Tuning a minibinder against a DUF5655 protein

The target was a DUF5655 domain-containing protein from Nonomuraea, possibly just one domain of it. Its site combined a helical face bearing D19, E22 and L23, strands bearing V35, Y43 and F45, and loops around L4 and F59.

Target sequence: MTDLLTDAPELTPADLIRDAIELMRTTWRVRGDFVIGRLTTSYGFCPMGAISAIAGDVFVSGRPTVRVPLVRHTAAWLVSFHRLPRCREEREKNRSIPRLAYMRVAEWTDTFTEAQDDDLYAALEAAATAWQPSTTKVGATANRKRKS

Starting binder, 94 residues: MSKEFLKLNPEEFRKFLQRELNKDFEEIDKVKDKEEKVKMLLEVADKHEKVINEYFKDRGQERDEELTKRIVRALIIVYASQKIFPDGNIPELN

The predicted pose of the binder on its target:
């Protein structure tokens, strides 16, 4: 098991959130950026940056591409669980934009100061604990996708 | 690498890891061949996985070693996508 990307076990949104918390505890939690350390190679992450990095998402100019479905699903769960408001771009365009769920999360987590890291991690853990897989969801998804 | 890191408190250990990663990435930056860079990244990953696992085990805070592997690999992927494959196409890490 030497390949960095292809042998990871299948993660749930809850797993991803918990791993992201540990990544930030092992490095640093940052605000205003998804990832820092480009020139110094010292890395800090905001929660969405950590989620994206754990899931193997690609970063371009310090921003995750959010191409990994698990990243999108995890962001959507956090938006739903915490009832996160529209991000800046959504407000400017005066509409909800599902692909910007990750920006809602990023803006929300940026409101926590460094003194509030433990409060933020508790809020993330609460969302992870509340997440539930569903056998009905699996069946409904299969029926919906295949009949379209 | 000396096991002096086992005596560090968690904040000092975090800074130690950042410094050691920085040293390793600086060496990788000097190498021109992308395949060699990837090989060096995997070696860096293995080294830091061992250091992190040893630190928490010594403190009686056993961690899931697969979690440590995912965390270190996440750091490697961020470095590779920013410094080696800026277009985001990482063939050896797929």
């Amino acid at each position: 098991m030497t390949d960095l990307l292809t042998d990871a076990p299948e993660l749930t949104p809850a797993d991803l959130i918990r791993d992201a918390i540990e990544l930030m505890r092992t490095t640093w939690r940052v605000r205003g950026d998804f990832v820092i350390g480009r020139l110094t190679t010292s890395y800090g992450f905001c929660p969405m940056g950590a989620i994206s990095a754990i899931a193997g998402d690609v970063f371009v100019s310090g921003r995750p591409t959010v191409r990994v479905p698990l990243v999108r699903h995890t962001a959507a769960w956090l938006v739903s669980f915490h009832r996160l408001p529209r991000c800046r771009e959504e407000r400017e365009k005066n509409r909800s934009i599902p692909r910007l769920a990750y920006m809602r999360v990023a803006e929300w987590t940026d409101t926590f100061t460094e003194a509030q890291d433990d409060d933020l991690y508790a809020a993330l853990e609460a969302a992870a604990t509340a997440w539930q897989p569903s056998t009905t969801k699996v069946g409904a998804t299969a029926n919906r996708k295949r009949k379209s | 690498m000396s096991k002096e890191f086992l005596k560090l408190n968690p904040e000092e250990f975090r800074k130690f890891l950042q410094r050691e990663l920085n040293k390793d990435f600086e060496e990788i930056d000097k190498v021109k061949d992308k395949e060699e860079k990837v090989k060096m990244l995997l070696e860096v990953a293995d080294k830091h996985e061992k250091v992190i696992n040893e630190y928490f085990k010594d403190r009686g805070q056993e961690r899931d070693e697969e979690l440590t592997k995912r965390i270190v690999r996440a750091l490697i992927i961020v470095y590779a996508s920013q410094k080696i494959f800026p277009d985001g196409n990482i063939p050896e890490l797929n």

All structures and binding effects here were predicted by a model and should not be taken as experimental results. The binder initially met the site mainly through its second and fourth helices. Each step applied one or more mutations to the running best.

The first step was I71S, and predicted binding was weaker. On the binder's fourth helix, I71 had packed against the target's E22 and L23. With serine, the model could not place the binder reliably, perhaps because a small polar side chain left that greasy patch uncovered. The starting design was retained.

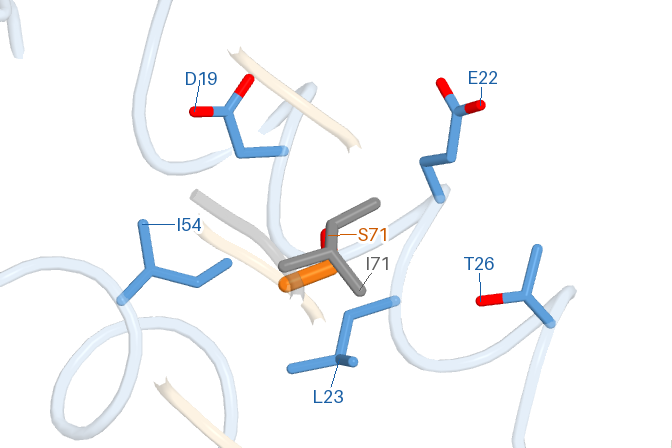
I71S near the target's D19, E22, L23, T26 and I54, with the old side chain gray, the new one orange and target residues blue. Dashes in these pictures mark polar contacts in a single prediction; the description keeps to bonds found in a majority of the models.

S81N, farther along that helix, was predicted to be about on par with the running best. Serine had only grazed the target's F59, whereas asparagine hydrogen-bonded to its backbone. Meanwhile, the binder's R70 lost contact with the target's L11. The new bond brought no clear gain, and the mutation was not kept.

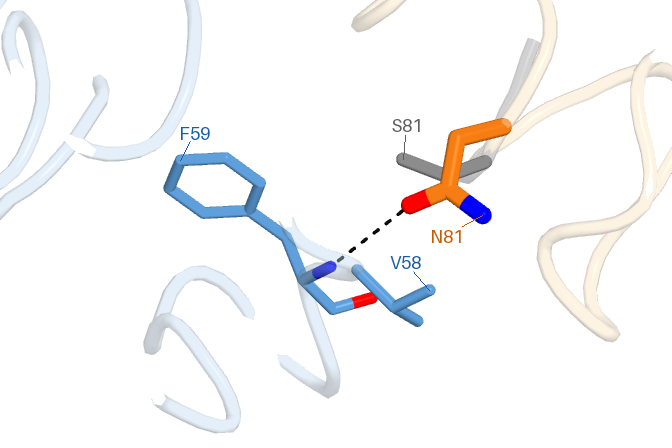
S81N beside the target's V58 and F59.

According to the model, L75W probably lowered affinity. L75, also on the fourth helix, had nestled against the target's L23, T27 and F45. Tryptophan gave no dependable docking arrangement, which suggested that its large, rigid ring did not fit the space. Leucine stayed.

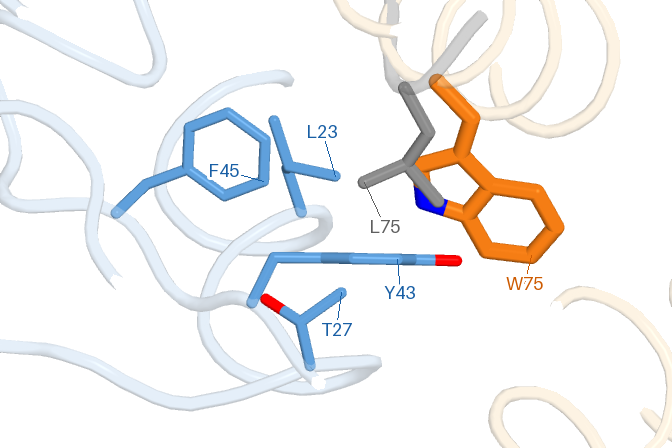
L75W among the target's L23, T27, Y43 and F45.

For R14E, the computed verdict was weakened binding. From the second helix, R14 had lain against the target's T26, T27 and W28 and hydrogen-bonded to the T27 backbone. The variant's placement was uncertain, and it was dropped. Glutamate has less reach and the opposite charge, and either difference might have hurt.

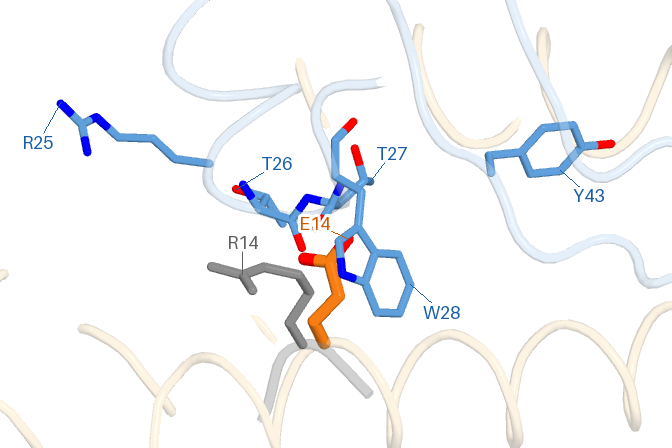
R14E, with the variant laid onto the earlier design's pose, near the target's R25, T26, T27, W28 and Y43.

In the predictions, S81Y appeared to compromise binding. Where serine had brushed the target's F59, tyrosine left the complex without a convincing structure. Since asparagine had been tolerated, the position seemed to have room for a compact polar group but not a large ring. The starting design remained the running best.

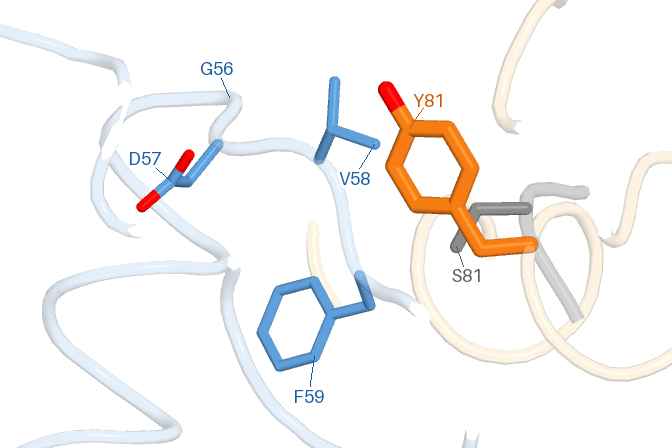
S81Y beside the target's G56, D57, V58 and F59.

The next step combined E65K, Q82F and E92F, and predicted binding was much stronger. Position 65, on the fourth helix, had no lasting target contact before or after. On the same helix, Q82 had skimmed the target's R38 and G62, while F82 packed against V35 and G62. In the binder's tail loop, E92 had made no stable contact, but F92 reached the target's L5.

The binder's S81 also gained a hydrogen bond to the backbone of the target's F59, and its I90 met V58, although its L75 left T27. Covering hydrophobic surface with phenylalanines was a plausible source of the gain, but no mutation could be credited individually. All three were carried forward.

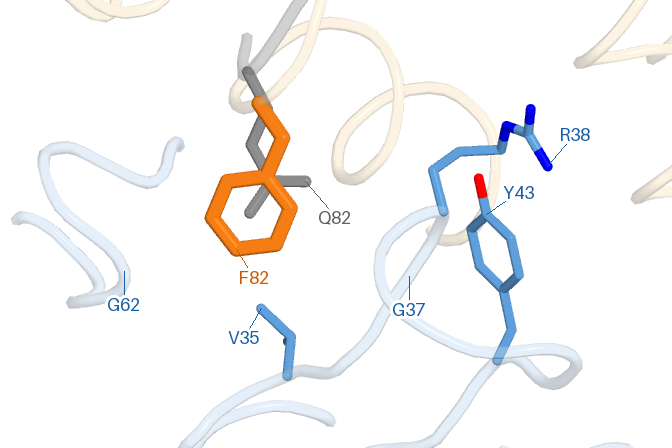
Q82F near the target's V35, G37, R38, Y43 and G62.

Tried on this new background, S81N was again predicted to roughly match the running best. Both serine and asparagine packed on the target's F59 and hydrogen-bonded to its backbone, while other contacts along the fourth helix came and went. Asparagine apparently offered nothing that serine did not already supply, so serine stayed.

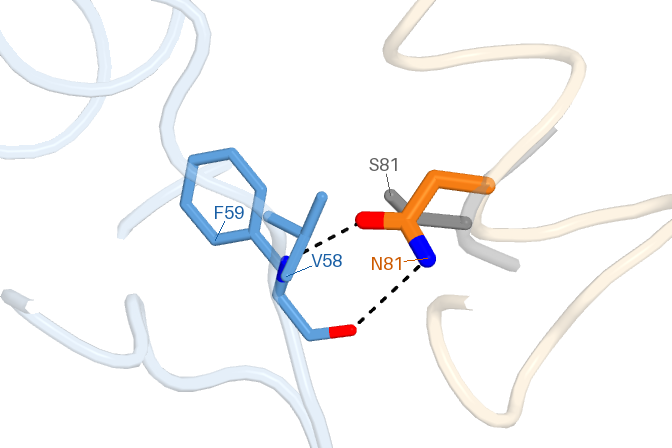
S81N on the updated binder, beside the target's V58 and F59.

By the model's estimate, I77F probably lowered affinity sharply. I77, on the fourth helix, had made only glancing contact with the target's A53, G56, D57 and V58. Phenylalanine yielded no trustworthy pose and was rejected. Light contact evidently need not have meant spare room for a ring.

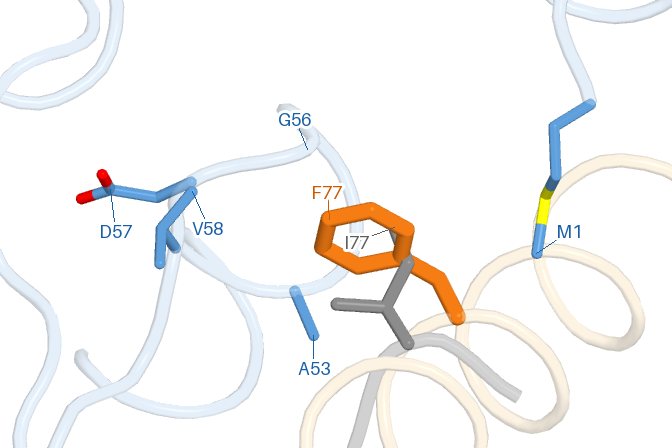
I77F near the target's M1, A53, G56, D57 and V58.

For H48F, on the third helix, the computed verdict was improved binding. Neither histidine nor phenylalanine touched the target consistently. Elsewhere, the binder's L42 picked up the target's M1, and its L75 lost Y43. The contacts did not explain the gain, though better packing within the binder was a possibility. H48F joined the running best.

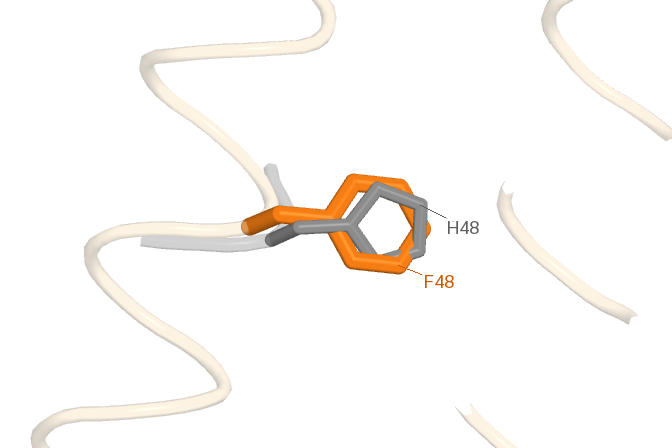
H48F, with no target residue close enough to be drawn.

I77W appeared to hurt binding in the model. In the current running best, I77 rested on the target's G56 and F59. Tryptophan packed against A53, G56, D57 and V58 and hydrogen-bonded to the D57 backbone, but the binder's L42, R70 and I90 lost their contacts with the target's M1, I54 and V58, respectively. Together with I77F, this suggested that an aromatic ring here disturbed the wider fit. Isoleucine was kept.

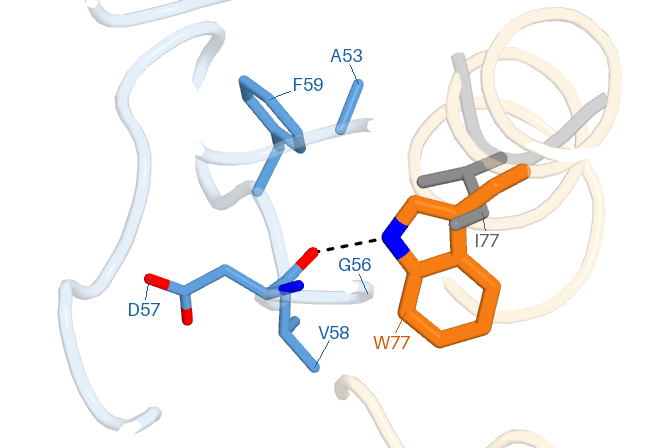
I77W against the target's A53, G56, D57, V58 and F59.

After E49L, predicted binding was far stronger. Glutamate at this third-helix position had formed no persistent contact, whereas leucine packed on the target's L4. The change probably paired two hydrophobic side chains while removing a negative charge near the target's D3.

The binder's second helix also shifted its contacts. Its R14 left the target's T26 and T27, its K15 and N22 met T26 and S42, respectively, and its E11 came near the similarly charged E22. Those original R14 contacts were thus apparently dispensable in this arrangement. E49L was carried forward.

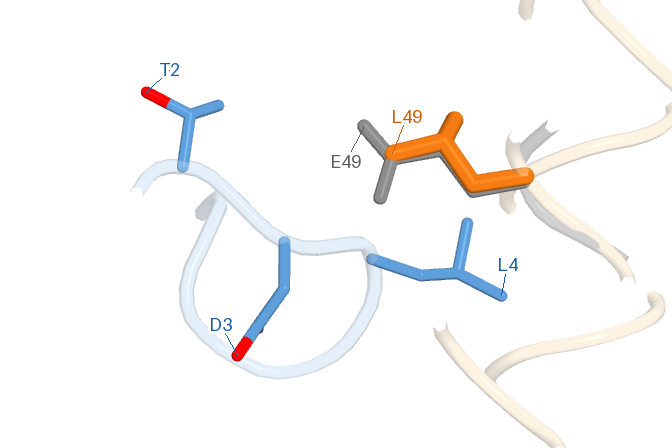
E49L near the target's T2, D3 and L4, with the old binder laid onto the new pose.

N22I was predicted to make the binder far inferior to the running best. On the second helix, N22 had lain against the target's S42, while isoleucine touched T41 instead. The binder's F25 moved from T41 to the target's Y43, and its F82 lost Y43. A branched, greasy side chain may have suited this hydroxyl-bearing strand poorly and unsettled nearby packing. Asparagine stayed.

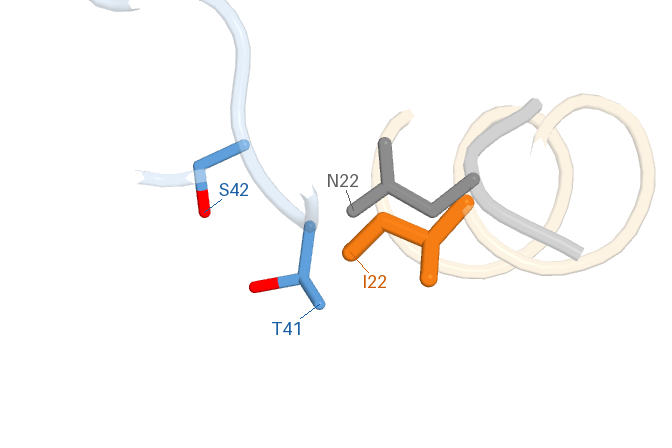
N22I beside the target's T41 and S42, with the old binder laid onto the new pose.

Together, A45G, F82Y and F92D probably cut affinity heavily, according to the model. The third helix's A45 had packed on the target's L5, but glycine merely brushed L4. F82 had contacted the target's V35, Y43 and F59, whereas tyrosine kept V35 and otherwise met R38 and G62. F92 had covered the target's L5, and aspartate found no regular partner.

The binder's R14 also returned to the target's T26 and T27. Lost hydrophobic packing was a likely cause of the decline, and glycine may have loosened its helix, but the individual effects could not be separated. None of these mutations was kept.

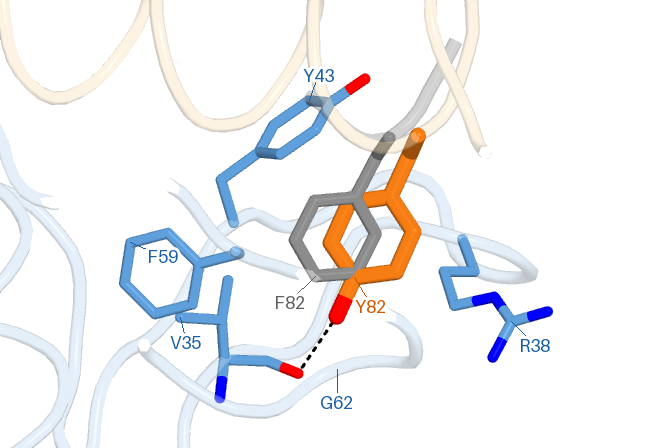
F82Y among the target's V35, R38, Y43, F59 and G62.

For F25Y, the computed verdict was greatly weakened binding. On the second helix, F25 had packed against the target's T41, while tyrosine only skimmed L39. The added hydroxyl may have been hard to accommodate, displacing the ring. The binder's E11 no longer sat near the target's E22, but any relief from repulsion did not compensate. Phenylalanine stayed.

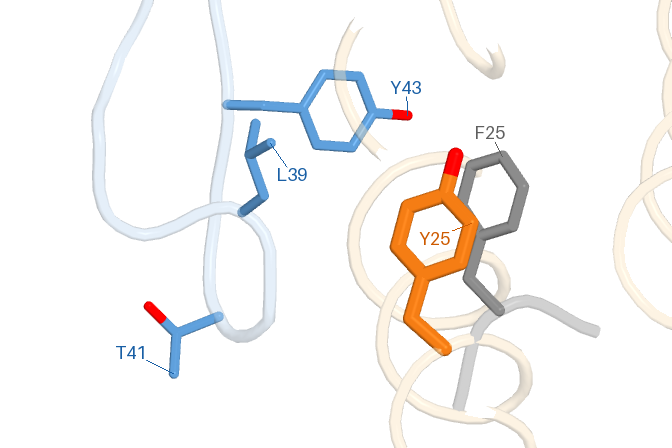
F25Y near the target's L39, T41 and Y43.

I76L appeared roughly neutral in the predictions. Both side chains at this fourth-helix position packed on the target's L5, and the binder's F25 gained contact with the target's Y43. Equal size and similar greasiness probably made the two interchangeable. The running best was unchanged.

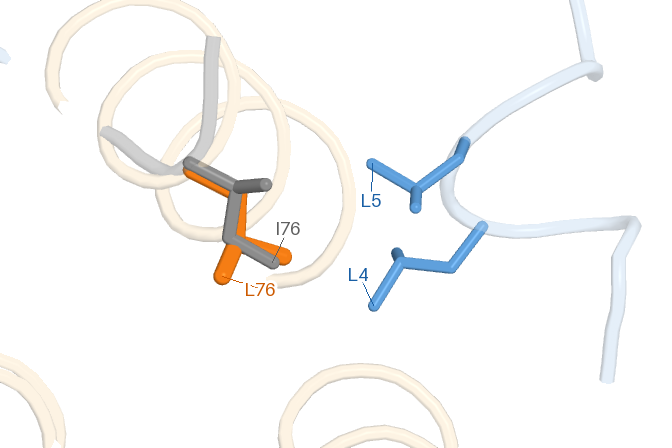
I76L beside the target's L4 and L5.

With K15L, L49Q and K83R combined, predicted binding was much weaker. K15, on the second helix, had rested against the target's T26, and leucine did not hold that contact. L49 had packed on the target's L4, which glutamine barely reached. K83, on the fourth helix, had grazed the target's T40 and Y43, while arginine made no consistent contact.

The binder's N22 and F25 also lost the target's S42 and T41, and its R14 returned to T26 and T27. The decline fitted the earlier evidence for leucine at position 49, though it could not be pinned on L49Q alone. The set was rejected.

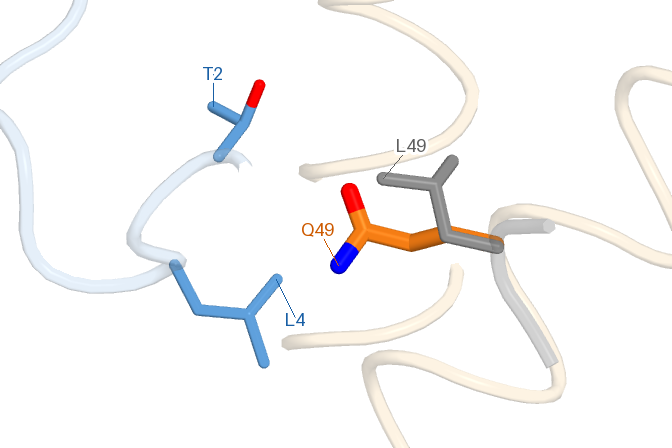
L49Q near the target's T2 and L4, with the old binder laid onto the new pose.

The best design overall therefore carried H48F, E49L, E65K, Q82F and E92F. It was predicted to bind far better than the start, with a confidently modelled interface.

Final binder: MSKEFLKLNPEEFRKFLQRELNKDFEEIDKVKDKEEKVKMLLEVADKFLKVINEYFKDRGQERDKELTKRIVRALIIVYASFKIFPDGNIPFLN

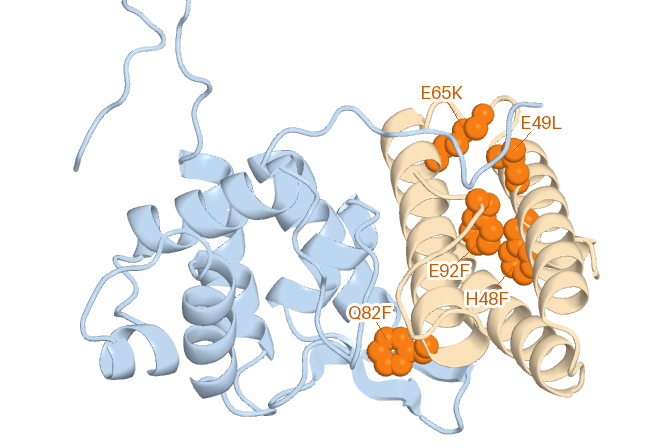
The whole final complex, with the target pale blue, the binder pale orange and side chains that differ from the start shown as orange spheres.

For this target, the predictions favored hydrophobic cover over its L4 and L5, supplied by the binder's A45, L49, I76 and F92. The fourth helix carried the center of the interface. It used aliphatic I71 against the target's E22 and L23, L75 against F45, and V78, Y79 and F82 around Y43, while R63 and R70 formed salt bridges with D19. The model also favored a compact polar residue at binder position 81 for the target's F59 backbone, N22 and F25 along its T41 and S42, and F48 away from the interface. The support for F82 and F92 came only from combined mutations.

The predictions argued against large rings at binder positions 75, 77 and 81, serine at 71, isoleucine at 22, tyrosine at 25 and, at least in the starting design, glutamate at 14. They also disfavored combinations that stripped hydrophobic cover from the target's L4 and L5, and an added hydrogen bond was not enough to offset packing lost elsewhere.